Engineer: The target is the host attachment protein from Coxiellaceae, and the binder is a 74-residue minibinder.

Target sequence: MNGHIWILVADSNKARIYAAYKAKLFLPEANENTVALVSEFNHPASRKHDRELVSDSSGRYRSTGVGSDTFDTPTDPKRHEEDIFAAQLCKVLHEGFYAKKFEELILIAPPVFLGMLNKHAARMNGLANAINVTVEKDYIDLNERELVKQLQTHI

Starting binder: SSEIDELSEKELRAIIRRLGRKYGFDVTEEMLRFFSQDELRRIVKAMFGNGGVRPSPRTIRRLFRRLIRRYESQ

Computed backbone of the complex, before any changes:
């Protein structure tokens, strides 16, 4: 739809996608109804994976760093699960883009996770070019009114 | 065919003034009342871009300079 944007608000554990009309975000009377929740995602595996890393007692735990530090493998199981989540989110965004659900995209996430999102979006034809604004913040706990207020400072 | 076609003149002027402040232009209500609703609509469409292609800041500033020049040359 012409003039529609999506806003991804995410951190490494949770994400929400909101839809809005771009022009409505510019109006002084914009409020909590200016954005509408489209979908919500949870990725609890990121938190649980840290516990599994600590409990690995296979004997590879050496102070010399011979094990995983010297291999060309995923560096951190937590970062690996976060990267999977970022890829999943970008796939959802890419599907919405090709279904013409939005023309422009705003990404809001903490710096490390935003970097993962940008990396995956760059691999998906057209998606990176749809990204209009990126915001290096964790806004996951904002309600819609607070989110709209913050969006207006960044657009 | 876009949401911009549904905006009132007052809403269109508010958007243009907000964008003006962002890009360093003092565009007044008096100045904008000189333009028709169709003209205001075209200005906003140009500033938002077409089909997800956003204009550069240089392009937006050029649009504002053209708007001001047209008003001043009446």
């Amino acid at each position: 739809m012409n003039g529609h944007i999506w806003i991804l608000v995410a951190d490494s554990n949770k994400a929400r996608i909101y839809a809005a009309y771009k022009a409505k975000l510019f109006l002084p009377e914009a409020n909590e109804n200016t954005v509408a929740l489209v979908s919500e995602f949870n990725h609890p595996a990121s938190r649980k994976h840290d516990r599994e890393l600590v409990s690995d007692s296979s004997g590879r735990y050496r102070s010399t760093g011979v094990g995983s530090d010297t291999f060309d493998t995923p560096t951190d199981p937590k970062r690996h699960e976060e990267d999977i989540f970022a890829a999943q989110l970008c796939k959802v965004l890419h599907e919405g883009f090709y279904a013409k659900k939005f023309e422009e995209l705003i990404l809001i996430a903490p710096p490390v996770f935003l970097g993962m999102l940008n990396k995956h979006a760059a691999r998906m034809n057209g998606l990176a070019n749809a990204i209009n604004v990126t915001v290096e913040k964790d806004y996951i706990d904002l309600n819609e009114r607070e989110l709209v207020k913050q969006l207006q400072t960044h657009i | 065919s876009s949401e911009i076609d549904e905006l009132s003149e007052k809403e269109l002027r508010a958007i243009i003034r907000r964008l003006g402040r962002k890009y360093g232009f003092d565009v007044t209500e008096e100045m904008l009342r000189f333009f028709s609703q169709d003209e205001l609509r075209r200005i906003v469409k140009a500033m938002f871009g077409n089909g997800g292609v956003r204009p550069s800041p240089r392009t937006i500033r050029r649009l504002f300079r053209r708007l001001i020049r047209r008003y001043e040359s009446q």

Analyst: The structures and the binding outcomes discussed here are all computational estimates based on predicted interfaces; none has been measured in a laboratory.

Engineer: Start with the binder's N-terminal loop. What does the L7F mutant do?

Analyst: Predicted affinity rises sharply, so F7 joins the baseline. In the starting design, L7 only grazes the target's A23 and K24. F7 packs against Y21, A23, K24 and L27 of the target. The likely reason is that the larger aromatic ring covers more of this mostly nonpolar patch. Nearby, the binder's E3 now forms a salt bridge with target K24.

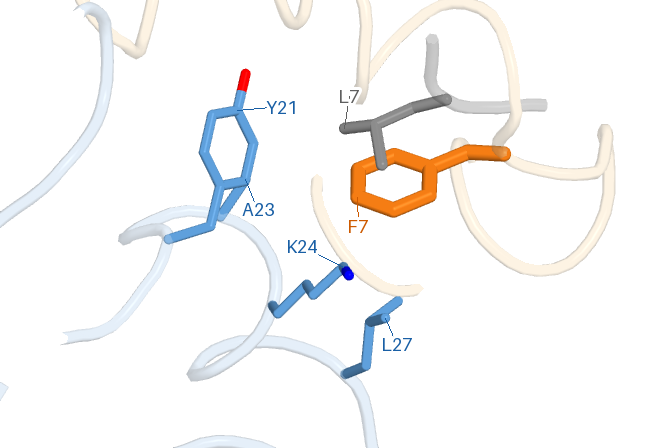
Close-up of L7F with target residues Y21, A23, K24 and L27; the old side chain is gray, the new one orange and the target blue. In every panel, a dashed line is a polar contact in that particular model; only those that persist from model to model count as bonds in the text.

Engineer: Next is a mutant with four swaps: R17K and L19V in helix 1, E39R in helix 3, and G51D in the loop after it. How does it fare?

Analyst: Predicted affinity falls, and the baseline keeps R17, L19, E39 and G51. Positions 17 and 39 have no steady contact with the target before or after. V19 still packs on target F26, as L19 does, and position 51 stays at the margin, shifting from N2 to M1. The binder's R54 even gains a salt bridge with target E104. The contacts don't explain the drop, and four swaps made together can't be told apart.

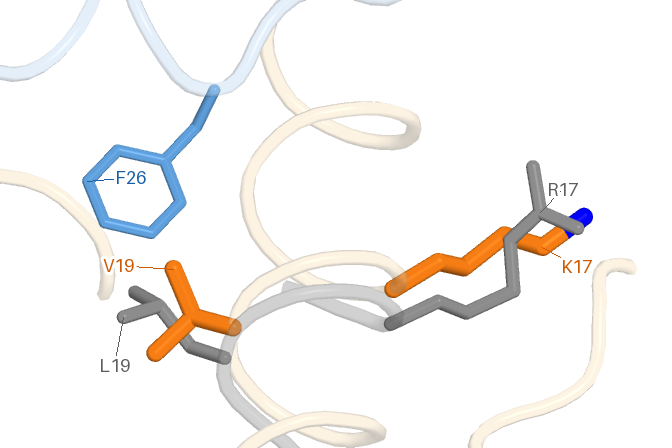
Close-up of L19V and R17K, with target residue F26.

Engineer: R54 sits in a loop of the binder. What happens with R54Y?

Analyst: Predicted affinity falls, so R54 stays. In the baseline, R54 packs on E104 and N132 of the target, and hydrogen-bonds to N132 and to the backbone of N129. Y54 turns to target K22 instead, with a hydrogen bond and some packing, and keeps E104. It loses both asparagines. Tyrosine has one polar group at its tip where arginine has several, which may be why it can't replace the whole set.

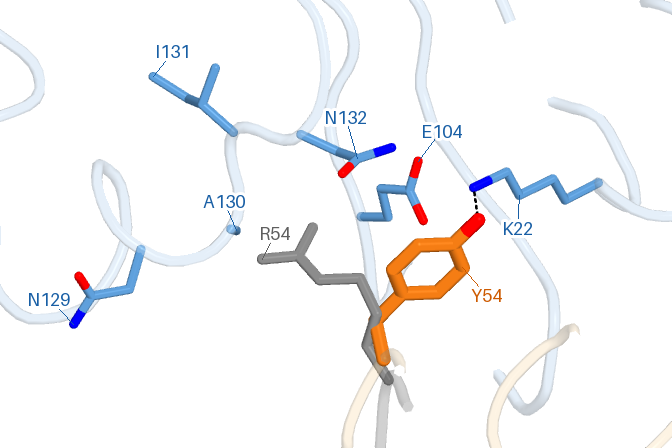
Close-up of R54Y with target residues K22, E104, N129, A130, I131 and N132.

Engineer: Now S1T and E3W in the N-terminal loop, I15Y in helix 1, and R54N, all in one mutant?

Analyst: Predicted affinity falls sharply, and none of the four is kept. The model can't place this variant reliably, so there are no new contacts to read. At stake are E3's salt bridge with target K24, I15's packing on target F26 and L27, and R54's polar contacts. S1 has no steady contact to lose. Which swap does the harm can't be said from this mutant.

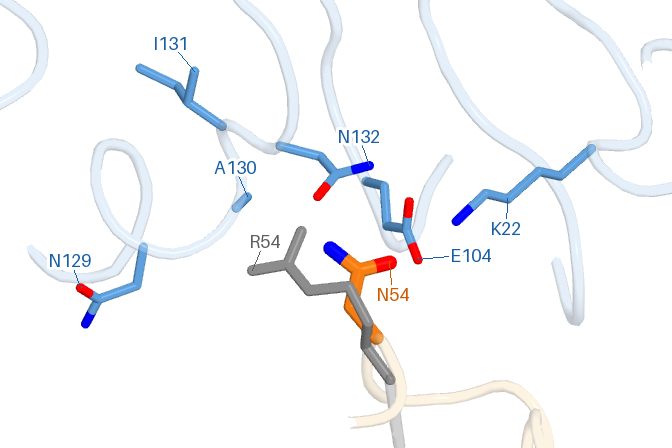
Close-up of R54N, laid onto the earlier design's pose, with target residues K22, E104, N129, A130, I131 and N132.

Engineer: F48 is in helix 3, against K22, A23 and F26 of the target. What about F48M?

Analyst: A sharp fall in predicted affinity; F48 stays. No dependable pose comes out for M48, so its contacts are unknown. Methionine is also nonpolar but has no aromatic ring, and that may weaken the match with target F26.

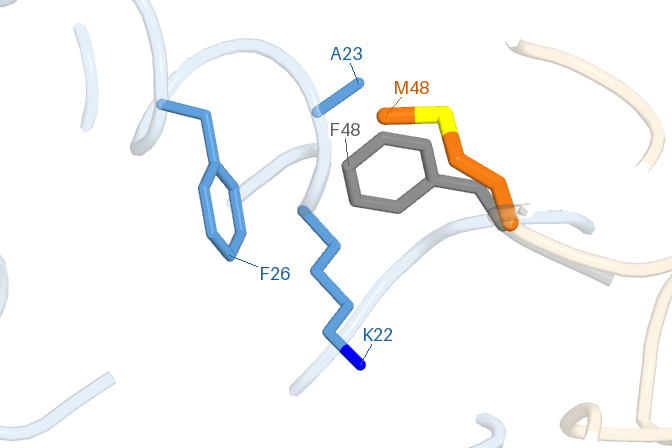
Close-up of F48M, laid onto the earlier design's pose, with target residues K22, A23 and F26.

Engineer: Back at position 54, what does R54L give?

Analyst: Predicted affinity falls sharply again, and the baseline is unchanged. L54 still packs on target E104 but loses N132 and the hydrogen bonds to N132 and to the backbone of N129. Leucine's side chain can't hydrogen-bond at all, a probable reason for the loss in such polar surroundings.

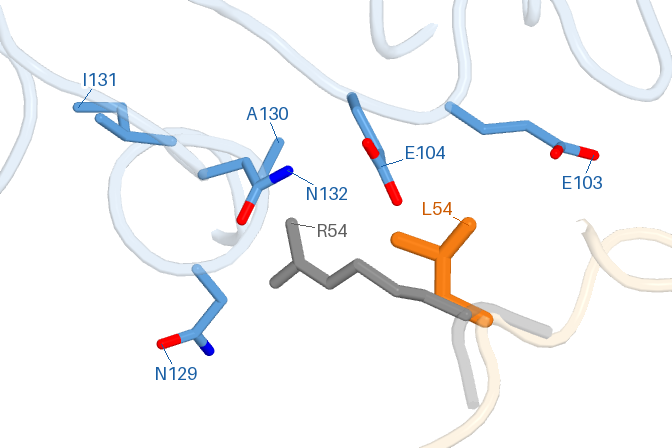
Close-up of R54L with target residues E103, E104, N129, A130, I131 and N132.

Engineer: And E3W by itself?

Analyst: This one also brings predicted affinity down sharply, so E3 stays. E3 packs on target Y21 and pairs its negative charge with target K24. W3 has no reliable predicted pose. Tryptophan is far bulkier than glutamate, and that size may be hard to fit here.

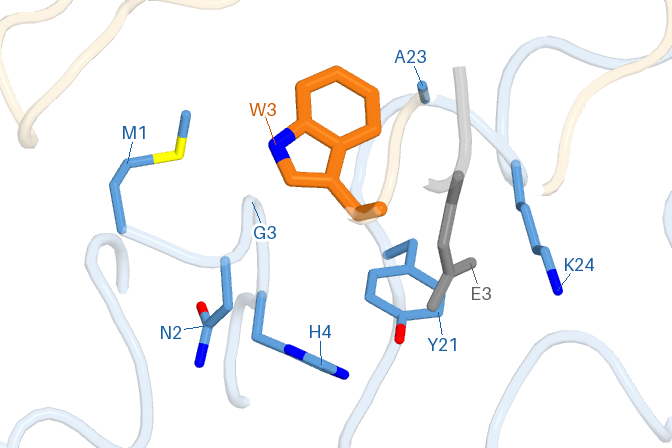
Close-up of E3W with target residues M1, N2, G3, H4, Y21, A23 and K24.

Engineer: E11, in helix 1, packs on target L27 and lies close to target E29. What does E11Q do?

Analyst: Predicted affinity climbs sharply, and Q11 enters the baseline alongside F7. The packing on L27 is kept, while the neighbor E29 changes from a like charge into a hydrogen-bonding partner. Removing the repulsion between two acids is the likely cause.

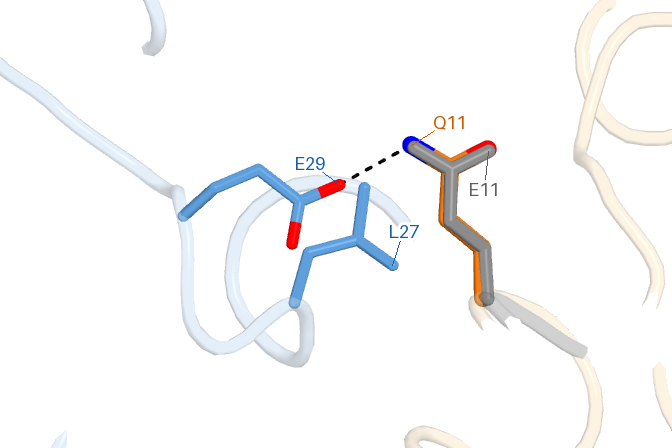
Close-up of E11Q with target residues L27 and E29.

Engineer: With Q11 in place, does F48M behave any differently?

Analyst: The pose does, but predicted affinity still falls sharply, and F48 stays. M48 now packs on the same three target residues as F48, and its backbone hydrogen-bonds to target K22. Elsewhere, the binder's I4 gains packing on target A23, and the binder's K22 gains a hydrogen bond to the backbone of target I155. On contacts alone this looks no poorer than the baseline, so they don't account for the drop.

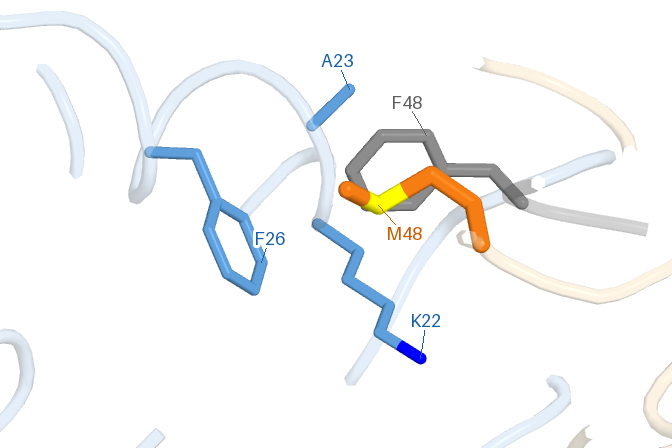
Close-up of F48M with target residues K22, A23 and F26.

Engineer: What about shortening the new side chain in helix 1, with Q11N?

Analyst: Predicted affinity falls, though not drastically, and Q11 stays. N11 shows the same contacts as Q11: packing on target L27 and a hydrogen bond to target E29. Asparagine is shorter, so it may hold them less comfortably, but the contact list itself doesn't show why.

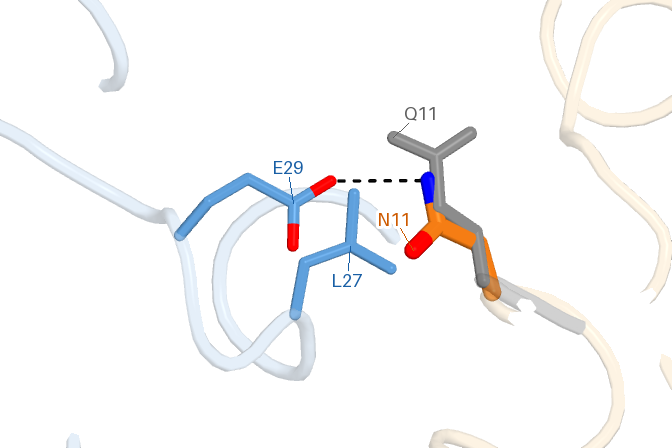
Close-up of Q11N with target residues L27 and E29.

Engineer: I15 is also in helix 1, facing F26 and L27 of the target. How does I15S do?

Analyst: Predicted affinity drops sharply, so I15 stays. The model finds no trustworthy placement for S15. Serine is small and polar, so it probably leaves target F26 and L27 without a nonpolar partner.

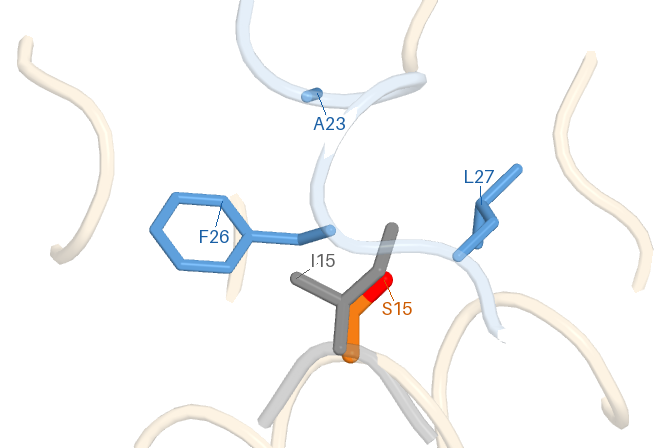
Close-up of I15S with target residues A23, F26 and L27.

Engineer: Then a mutant with F7L and G51D in loops, S56T in another loop, and R66E in helix 4?

Analyst: Predicted affinity falls sharply, and all four are dropped. L7 merely brushes target K24 and L27, and the packing on A23 is gone. Positions 56 and 66 touch nothing steadily in either version, and position 51 stays marginal beside N2. Elsewhere, A14 loses target P28 and R54 loses target N132, while I15 gains A23. The smaller side chain at position 7 may contribute, but the swaps aren't separated here.

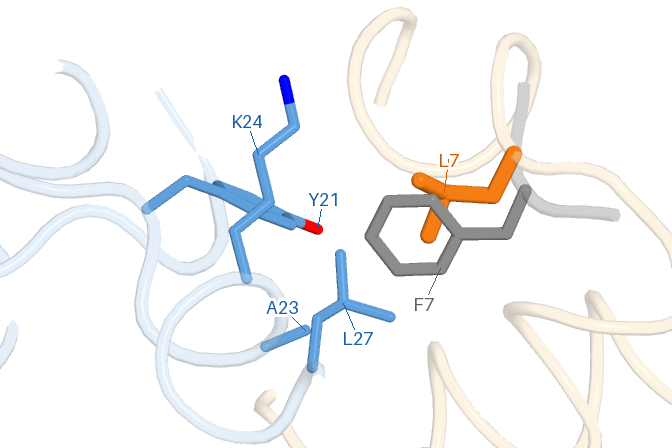
Close-up of F7L with target residues Y21, A23, K24 and L27.

Engineer: S2R, I4T and F7Q in the N-terminal loop, together with R18M in helix 1?

Analyst: A sharp fall in predicted affinity, with nothing carried forward. No dependable pose emerges. In the baseline, S2 hydrogen-bonds to target Y21, I4 packs on Y21, and F7 covers A23, K24 and L27. R18 packs on target F26 and Q152 and hydrogen-bonds to the backbone of Q152. All of that is put at risk at once, so no single swap can be blamed.

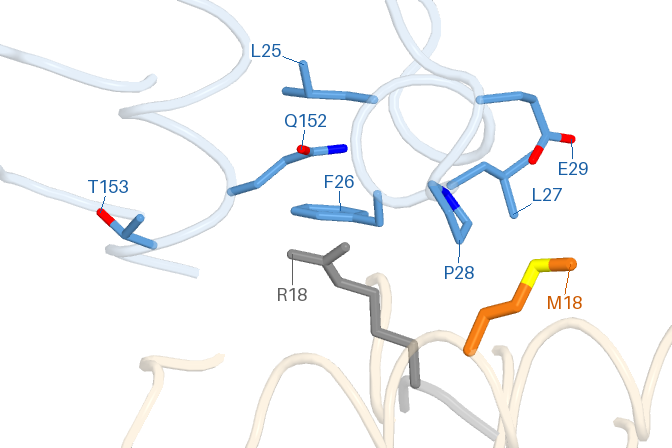
Close-up of R18M with target residues L25, F26, L27, P28, E29, Q152 and T153.

Engineer: I15L, R18V and K22R in helix 1, plus F48R in helix 3?

Analyst: Predicted affinity falls sharply, and the baseline stands. Again the pose is unreliable. The swaps alter the nonpolar contacts of I15 and F48, R18's hydrogen bond to the backbone of target Q152, and the packing of the binder's K22 on target I155. A charged arginine among nonpolar neighbors is a plausible problem at 48, though this mutant doesn't isolate it.

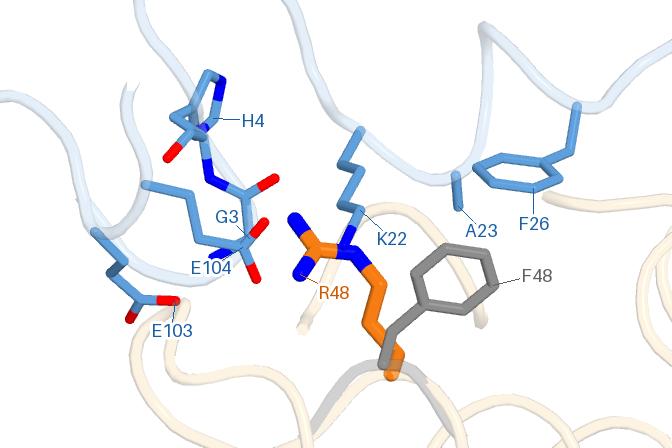
Close-up of F48R, laid onto the earlier design's pose, with target residues G3, H4, K22, A23, F26, E103 and E104.

Engineer: And F48D alone?

Analyst: Predicted affinity falls sharply here too; F48 stays. D48 gets no reliable pose. Aspartate is small and charged, poorly suited to packing on target A23 and F26, and having target K22 nearby evidently doesn't make up for that in the prediction.

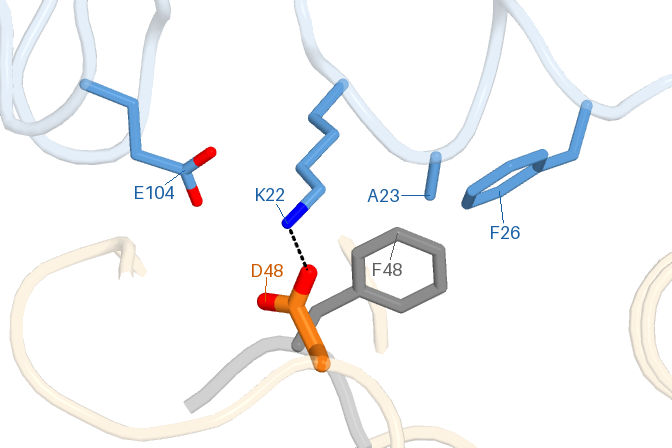
Close-up of F48D with target residues K22, A23, F26 and E104.

Engineer: Another combination: A14Y in helix 1, F48M in helix 3, and N50E and G51T in the loop that follows. What is the result?

Analyst: Predicted affinity rises, and all four swaps enter the baseline. Y14 packs on target L27 as well as P28, where A14 reaches only P28. M48 keeps F48's three partners. E50 packs on N2, G3 and Y21 of the target and hydrogen-bonds to Y21, where N50 has no steady contact. T51 touches nothing steadily. The backbones of E3 and I4 also gain hydrogen bonds to Y21. The new contacts of Y14 and E50 may outweigh any cost of M48, but the four aren't tested separately.

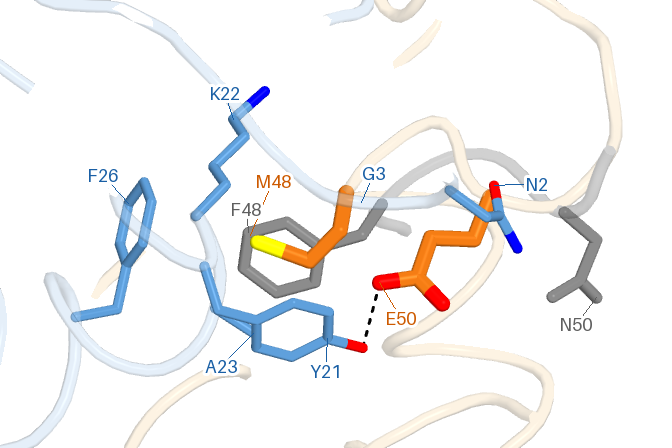
Close-up of F48M and N50E with target residues N2, G3, Y21, K22, A23 and F26.

Engineer: On that baseline, what does E3F do?

Analyst: Predicted affinity barely moves, so E3 is kept. F3 loses the salt bridge with target K24 but retains the packing on Y21 and the backbone hydrogen bond to it. Ring-against-ring packing may offset the lost charge pair.

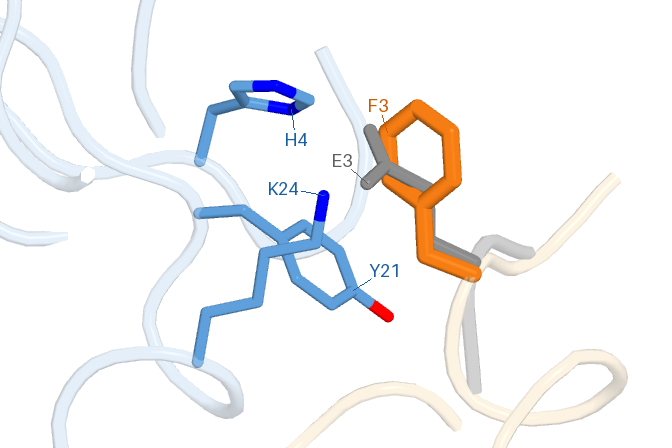
Close-up of E3F with target residues H4, Y21 and K24.

Engineer: Which design comes out best overall?

Analyst: The one carrying L7F, E11Q, A14Y, F48M, N50E and G51T. Its predicted affinity is far above the starting design's.

Best design: SSEIDEFSEKQLRYIIRRLGRKYGFDVTEEMLRFFSQDELRRIVKAMMGETGVRPSPRTIRRLFRRLIRRYESQ

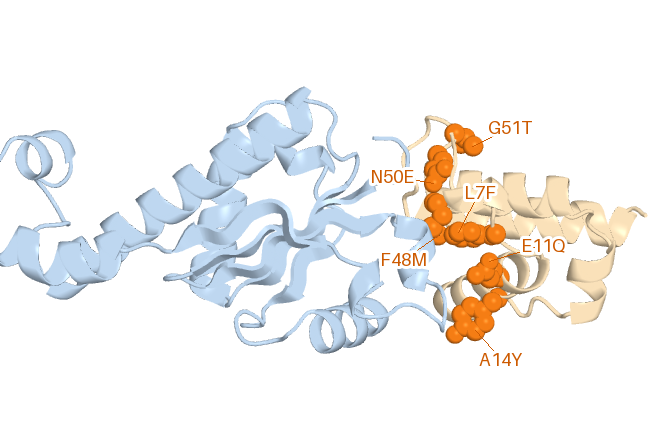
The whole final complex, with the target pale blue, the binder pale orange, and the side chains that differ from the start shown as orange spheres.

Engineer: So what does this target want from a binder?

Analyst: The predictions favor a nonpolar core with polar contacts around it. The core faces A23, F26 and L27 of the target. Position 7 favors a large aromatic, since L7F alone brings a sharp gain. Position 15 needs a nonpolar side chain: serine alone fails there, while tyrosine and leucine appear only in failed groups. Position 48 also calls for a nonpolar residue. Aspartate alone does badly, and methionine loses to phenylalanine twice on its own, yet it sits in the best design in company with other swaps, so its own value stays open.

Around the core, position 11 does best with glutamine, which is neutral and can hydrogen-bond to target E29; glutamate brings a like charge, and asparagine does less well. Position 54 favors arginine, with tyrosine and leucine both worse. Position 3 accepts glutamate or phenylalanine about equally on the final baseline, while tryptophan does badly on an earlier one. R18 and the binder's K22 reach backbone near the target's C-terminus, but they are changed only in groups, so their importance is inferred from contacts. Y14 and E50 add promising contacts, with credit shared among four swaps.

What to avoid, on these predictions, is a charge or a small polar side chain against the nonpolar core, an acid facing E29, and the loss of arginine at 54.